# Nanobody variants against a Vibrio chromosome segregation ATPase

Target, a chromosome segregation ATPase from Vibrio: MCGRILLVLTLFIYSLEVYPSQVGNVKSIGEQIELIISSHTLVEDKSQALLGVDLNSNKIRDDVDEVLSQLAMSEVDKEFITRYIKYSFGILAYDFSKNMAESRTFANSIYEELAKVRHCYKQTGVDGKDLYDSINAINILIFNTYERIVAYFNYESYIDVLNTNDKIVYDC

Starting nanobody binder, numbered sequentially along its chain: QLQLVESGGGLVQAGGSMRLSCAASGTISAAYVGWHRQAPGKQRELVAKIYEDYIFYDDSVKGRFTISRDNTKNTVYLQMNSLKVEDTAVYYCAARPGLFALEEYWGQGTQVTVSS

All structures here, and the binding outcomes drawn from them, are computed rather than measured.

## F56S

Problem: Is F56S predicted to be deleterious to binding?

Solution: Yes, deleterious. The binder's Phe56, in CDR2, rests against target Ser157, and with serine the nanobody cannot be placed reliably. A small polar side chain probably cannot cover the surface that the ring does. The parent sequence is unchanged.

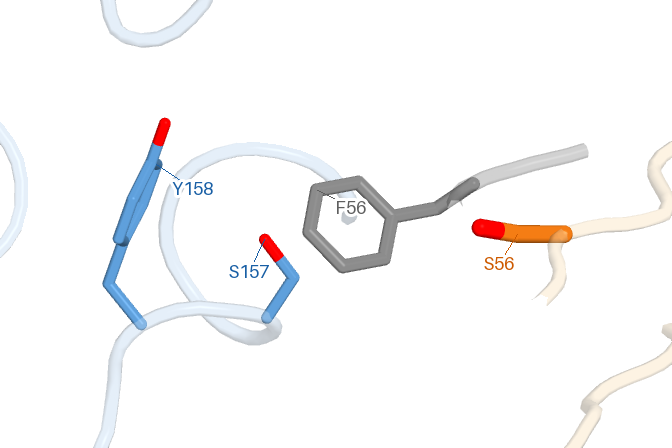
F56S, with the old side chain gray, the new one orange, and target Ser157 and Tyr158 blue. Each close-up shows one of several predicted models, with close polar atoms joined by dashes; some don't hold up in repeat predictions, and the text doesn't count them.

## F100Y

Problem: Does F100Y impair modelled binding?

Solution: No; binding is left about intact. Like phenylalanine, tyrosine at this CDR3 position sits among target Asn139, Ile140, Phe143 and Tyr152. The pose shifts, with binder Leu102 reaching target Arg118 and binder Leu99 leaving target Ile149. The added hydroxyl seems tolerated without benefit, so Phe100 stays.

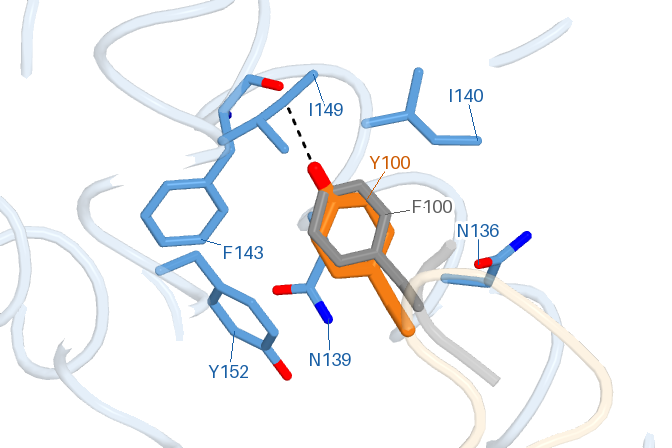
F100Y among target Asn139, Ile140, Phe143 and Tyr152.

## F100H

Problem: Is F100H a gain-of-affinity mutation?

Solution: No, it greatly reduces predicted affinity. Phenylalanine fits against target Ile140, Phe143 and their neighbours, whereas histidine yields no dependable complex. Its smaller, more polar ring likely suits this partly hydrophobic patch poorly, and it is dropped.

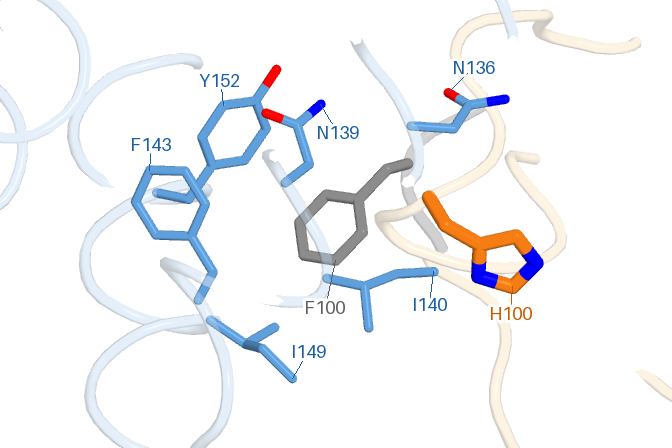
F100H beside target Ile140, Phe143 and Tyr152.

## A30W

Problem: Assuming the A30W variant were built, would it be expected to bind better than the parent sequence?

Solution: Most likely, yes. Neither residue at this CDR1 position touches the target consistently, so direct contact does not explain the gain. The effect may be indirect: binder Gln43 now meets target Leu162, and binder Tyr51 meets target Tyr146 and Ile149. A30W joins the parent sequence.

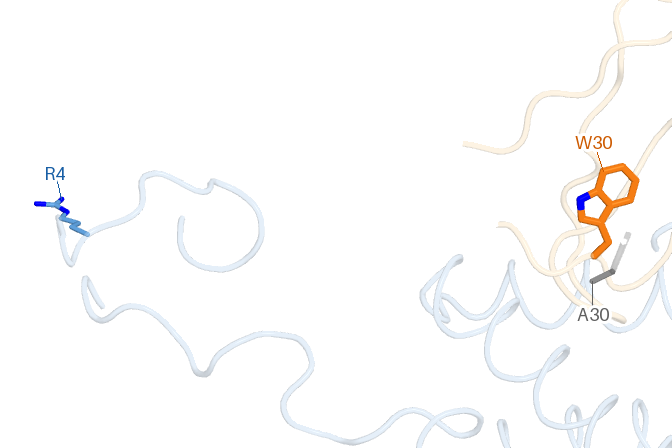
A30W with target Arg4.

## F56S in the A30W background

Problem: With Trp30 in place, does the F56S variant hold on to the target more tightly?

Solution: Seemingly not; its predicted grip loosens sharply. Binder Phe56 now lies against target Tyr158 as well as Ser157, and serine again leaves the docking uncertain. Trp30 apparently cannot compensate, so Phe56 remains.

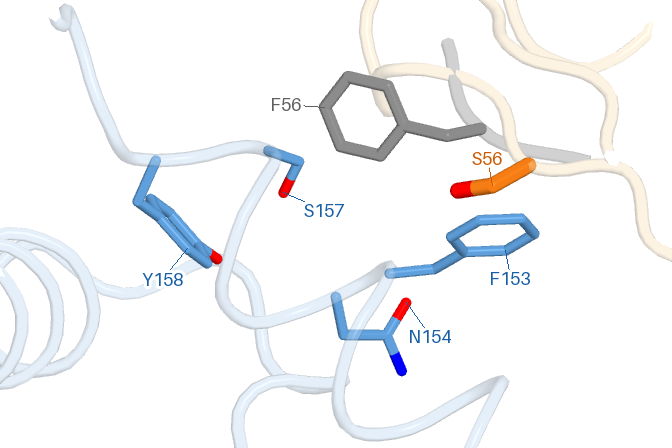
F56S near target Phe153, Asn154, Ser157 and Tyr158.

## F56A

Problem: True or false: F56A strengthens computed binding.

Solution: False; it gets much weaker. Without the ring against target Ser157 and Tyr158, no trustworthy pose emerges. Since alanine fails as serine does, lost bulk is a likelier cause than added polarity. The parent sequence stands.

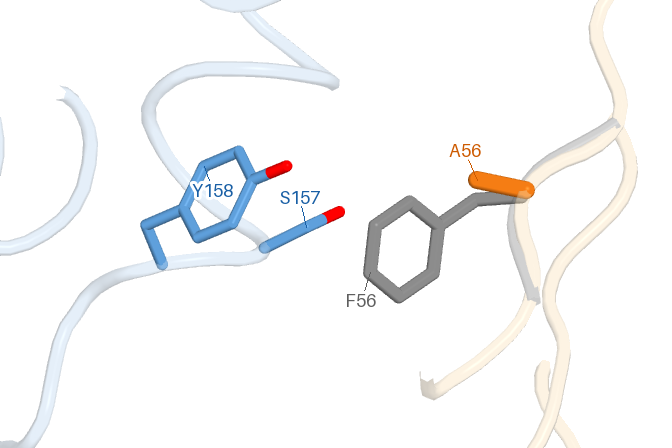
F56A laid onto the earlier design's pose, beside target Ser157 and Tyr158.

## Y32W

Problem: Is Y32W deleterious to predicted binding?

Solution: No, it is roughly neutral. Either ring at this CDR1 position leans on target Phe153. Binder Gln43 loses target Leu162 and binder Tyr51 loses target Tyr146, which suggests that these contacts, acquired with A30W, count for little. The mutation is not kept.

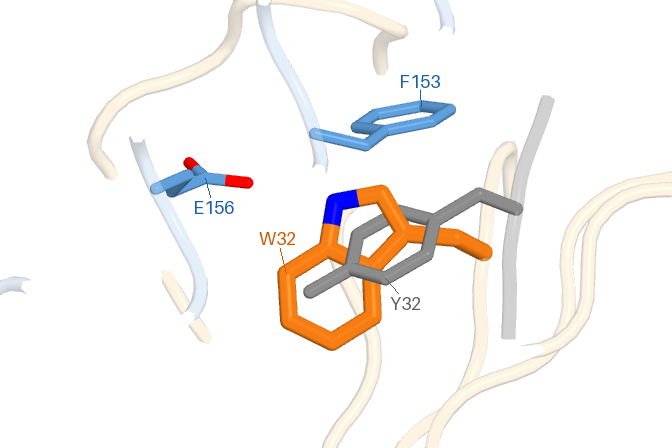
Y32W beside target Phe153 and Glu156.

## Y54L

Problem: Does Y54L impair binding in the model?

Solution: No, it greatly improves predicted binding. In CDR2, binder Tyr54 touches target Val150, Phe153 and Asn154, with a hydrogen bond to Asn154 and a backbone one to Tyr146. Leucine gives up those bonds and nestles against target Tyr146, Val150 and Phe153.

Nearby, binder Asp53 now touches and hydrogen-bonds to target Tyr146, and binder Phe56 reaches target Phe153. Binder Gln43, Tyr51 and Leu99 lose target Leu162, Tyr146 and Ile149, respectively. Compact leucine plausibly fits this hydrophobic helix face better and lets its neighbours settle. Y54L is carried forward.

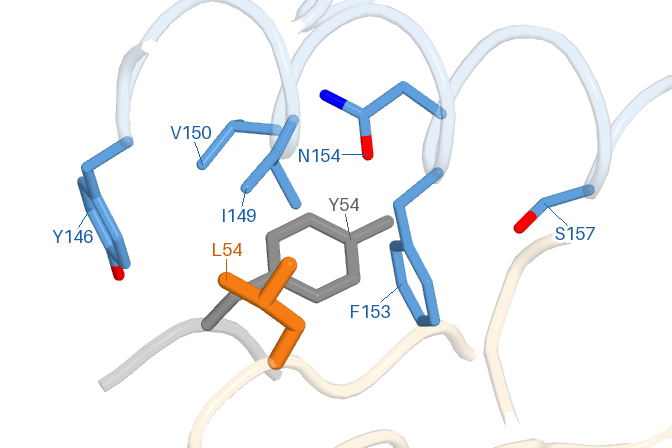
Y54L against target Tyr146, Val150, Phe153 and Asn154.

## P97E

Problem: Is P97E a gain-of-affinity mutation?

Solution: No, computed affinity is essentially unchanged. Neither proline nor glutamate at this CDR3 position makes lasting contact with the target, which may be why a new charge matters so little. Pro97 stays.

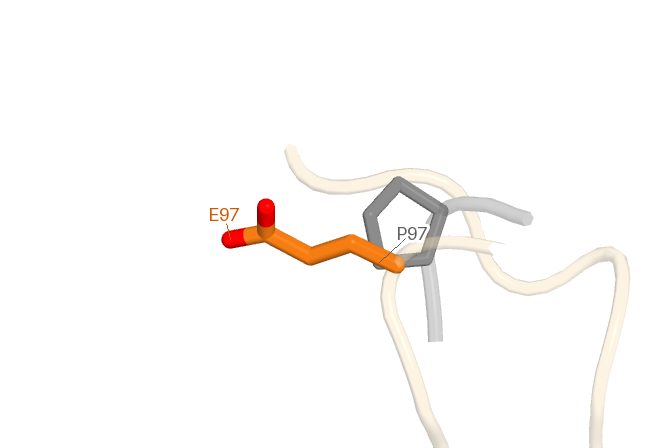
P97E, with no target residue close enough to draw.

## K49Q

Problem: If built, would the K49Q variant beat the parent sequence at binding?

Solution: Probably not; it is predicted to fall far short. Binder Lys49, in CDR2, forms a salt bridge with target Glu156, touches Phe153 and Ser157, and hydrogen-bonds to Ser157. Glutamine keeps Phe153 and hydrogen-bonds to Glu156, but a neutral amide seems a poor substitute for the charge. Binder Asp53 also loses target Tyr146, and binder Phe56 loses target Tyr158. Lys49 is retained.

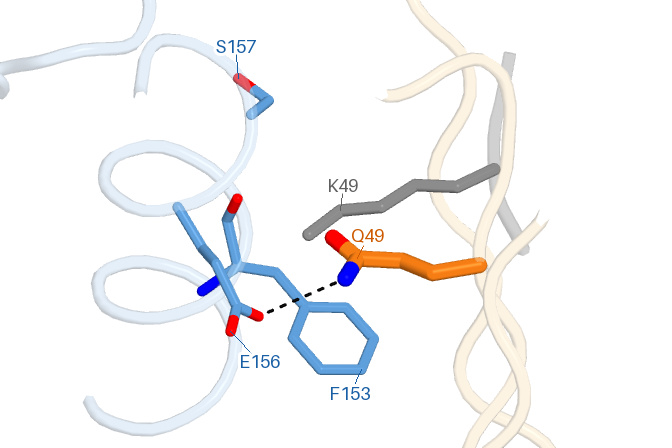
K49Q facing target Phe153, Glu156 and Ser157.

## F100T

Problem: Does the F100T variant hold the target more tightly?

Solution: Seemingly not; its modelled grip is far looser. No convincing complex results, probably because short, branched threonine cannot span target Asn139, Ile140, Phe143 and Tyr152 as phenylalanine does. The mutation is discarded.

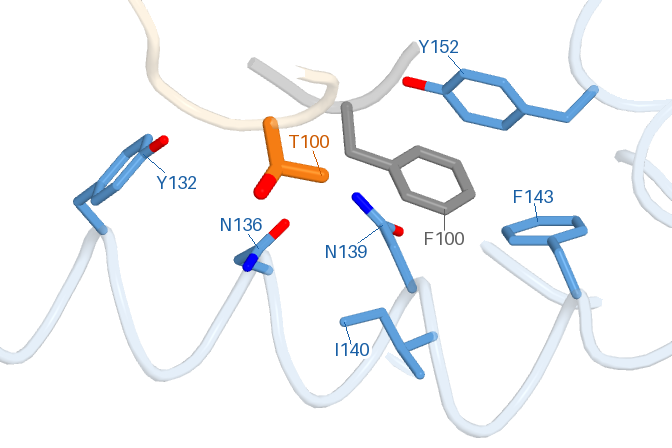
F100T laid onto the earlier design's pose, among target Asn139, Ile140, Phe143 and Tyr152.

## L102P

Problem: True or false: L102P strengthens predicted binding.

Solution: False; it is essentially unchanged. Proline preserves leucine's contact with target Tyr132, so this CDR3 position appears to accept either nonpolar shape. The parent sequence keeps Leu102.

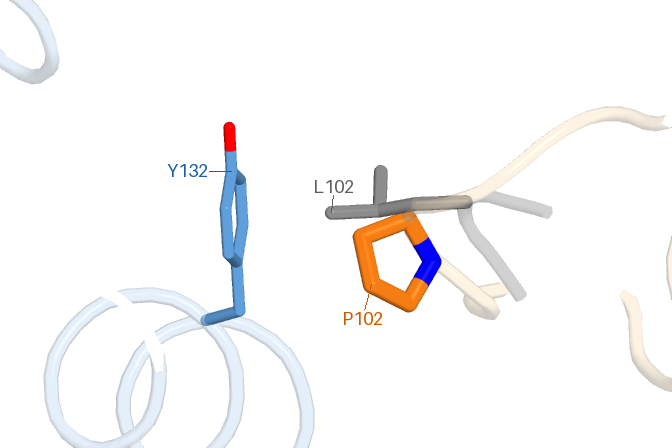
L102P next to target Tyr132.

## Y32V

Problem: Is Y32V expected to be deleterious to binding?

Solution: No; it is advantageous. In the current parent sequence, Tyr32 only grazes target Glu156, and valine does the same, so the contacts leave the gain unexplained. Y32V is carried forward alongside A30W+Y54L.

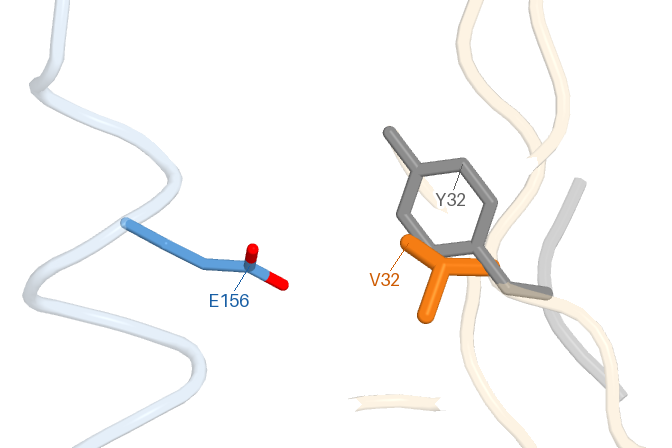
Y32V near target Glu156.

## K49I

Problem: Does K49I impair computed binding?

Solution: Yes, severely. Isoleucine still touches target Phe153 but loses Ser157, along with the salt bridge to Glu156 and the hydrogen bond to its backbone. The nanobody shifts, trading several contacts elsewhere and breaking the bond from its Asp53 to target Tyr146. With polar and nonpolar replacements both failing, lysine's charge and reach are probably what matter. Lys49 stays.

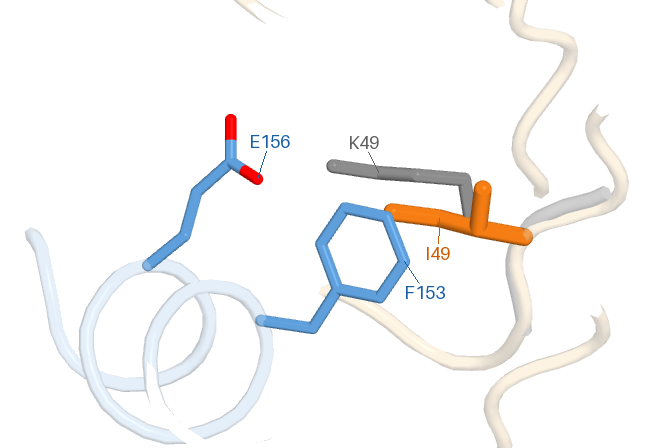
K49I with the old binder laid onto the new pose, beside target Phe153 and Glu156.

## L54Y

Problem: Is the reversion L54Y a gain-of-affinity mutation?

Solution: No, it sharply reduces predicted affinity. Tyrosine keeps target Val150 and Phe153 but loses Tyr146. Binder Asp53 loses its bond to that same residue, and binder Phe56 leaves target Phe153 and Tyr158. New contacts from binder Val32 and Leu99 to target Phe153 apparently do not compensate. This supports the idea that leucine lets CDR2 seat well, and Leu54 remains.

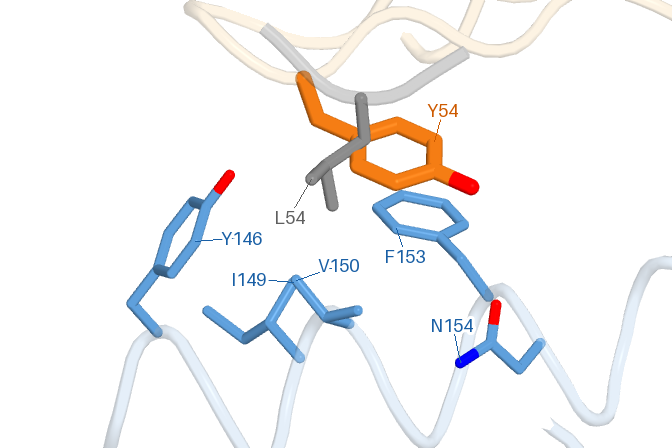
L54Y against target Tyr146, Val150 and Phe153.

## F100L

Problem: Assuming the F100L variant were built, would it outdo the parent sequence?

Solution: Probably not; its expected binding falls far short. With leucine replacing the ring against target Phe143 and Tyr152, the nanobody has no reliable placement. Hydrophobicity alone seems insufficient, since only tyrosine, another large flat ring, has matched phenylalanine here. Phe100 is kept.

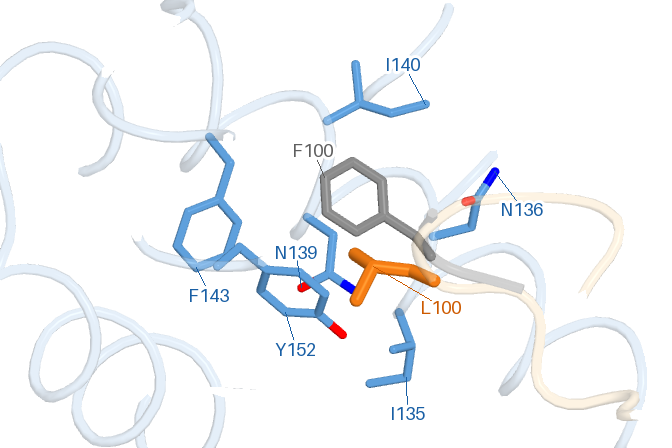
F100L laid onto the earlier design's pose, near target Ile140, Phe143 and Tyr152.

## D58Q

Problem: Does the D58Q variant hold on more tightly?

Solution: Seemingly not; its predicted grip loosens. Binder Asp58, in CDR2, forms a salt bridge with target Arg104, whereas neutral glutamine finds no stable partner. Several packing contacts rearrange, and binder Gln43 and Asp53 lose their hydrogen bonds to target Asn163 and Tyr146, respectively. The missing charge pair is the likely cause, and Asp58 stays.

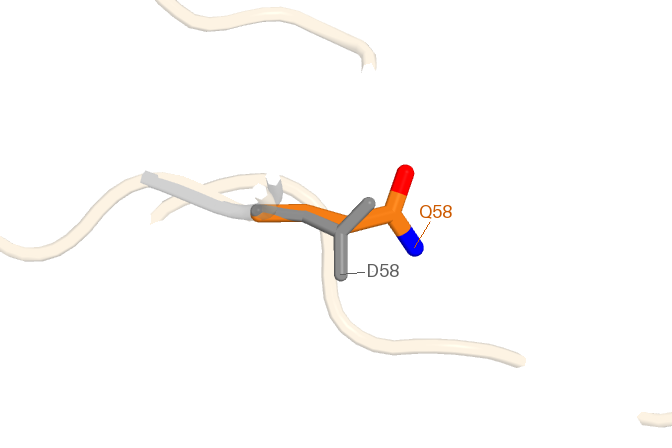
D58Q with the old binder laid onto the new pose and no target residue close enough to draw.

## A30W+Y32V+Y54L

The best design overall, predicted to bind far better than the start, carries A30W+Y32V+Y54L: QLQLVESGGGLVQAGGSMRLSCAASGTISWAVVGWHRQAPGKQRELVAKIYEDLIFYDDSVKGRFTISRDNTKNTVYLQMNSLKVEDTAVYYCAARPGLFALEEYWGQGTQVTVSS

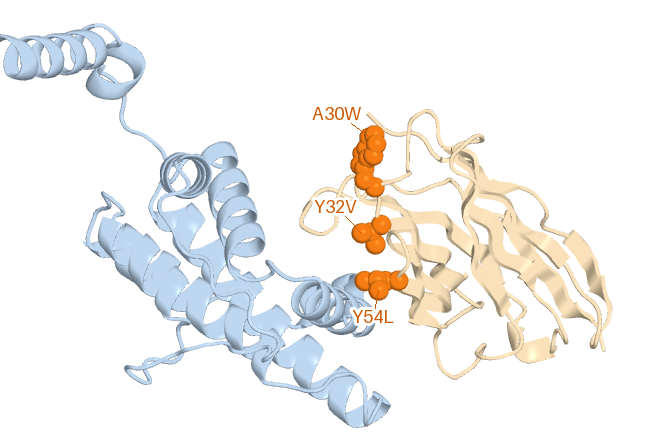
The final complex, with the target pale blue, the binder pale orange and the side chains changed by A30W+Y32V+Y54L as orange spheres.

## What this target wants from a binder

The predictions favor an interface carried by CDR2 and CDR3. Binder position 100 calls for phenylalanine or tyrosine against target Asn139, Ile140, Phe143 and Tyr152. Along the target helix from Tyr146 to Tyr158, they favor leucine at binder position 54 and phenylalanine at 56. Complementary charges accompany this packing, with binder Lys49 paired to target Glu156 and binder Asp58 to target Arg104.

In the binder's CDR1, Trp30 and Val32 are favored for reasons their own contacts do not reveal, while CDR3 tolerates Glu97 and Pro102 without gain. The modelled results argue against small side chains at binder position 56, histidine, threonine or leucine at 100, tyrosine at 54, and removing the charge at 49 or 58.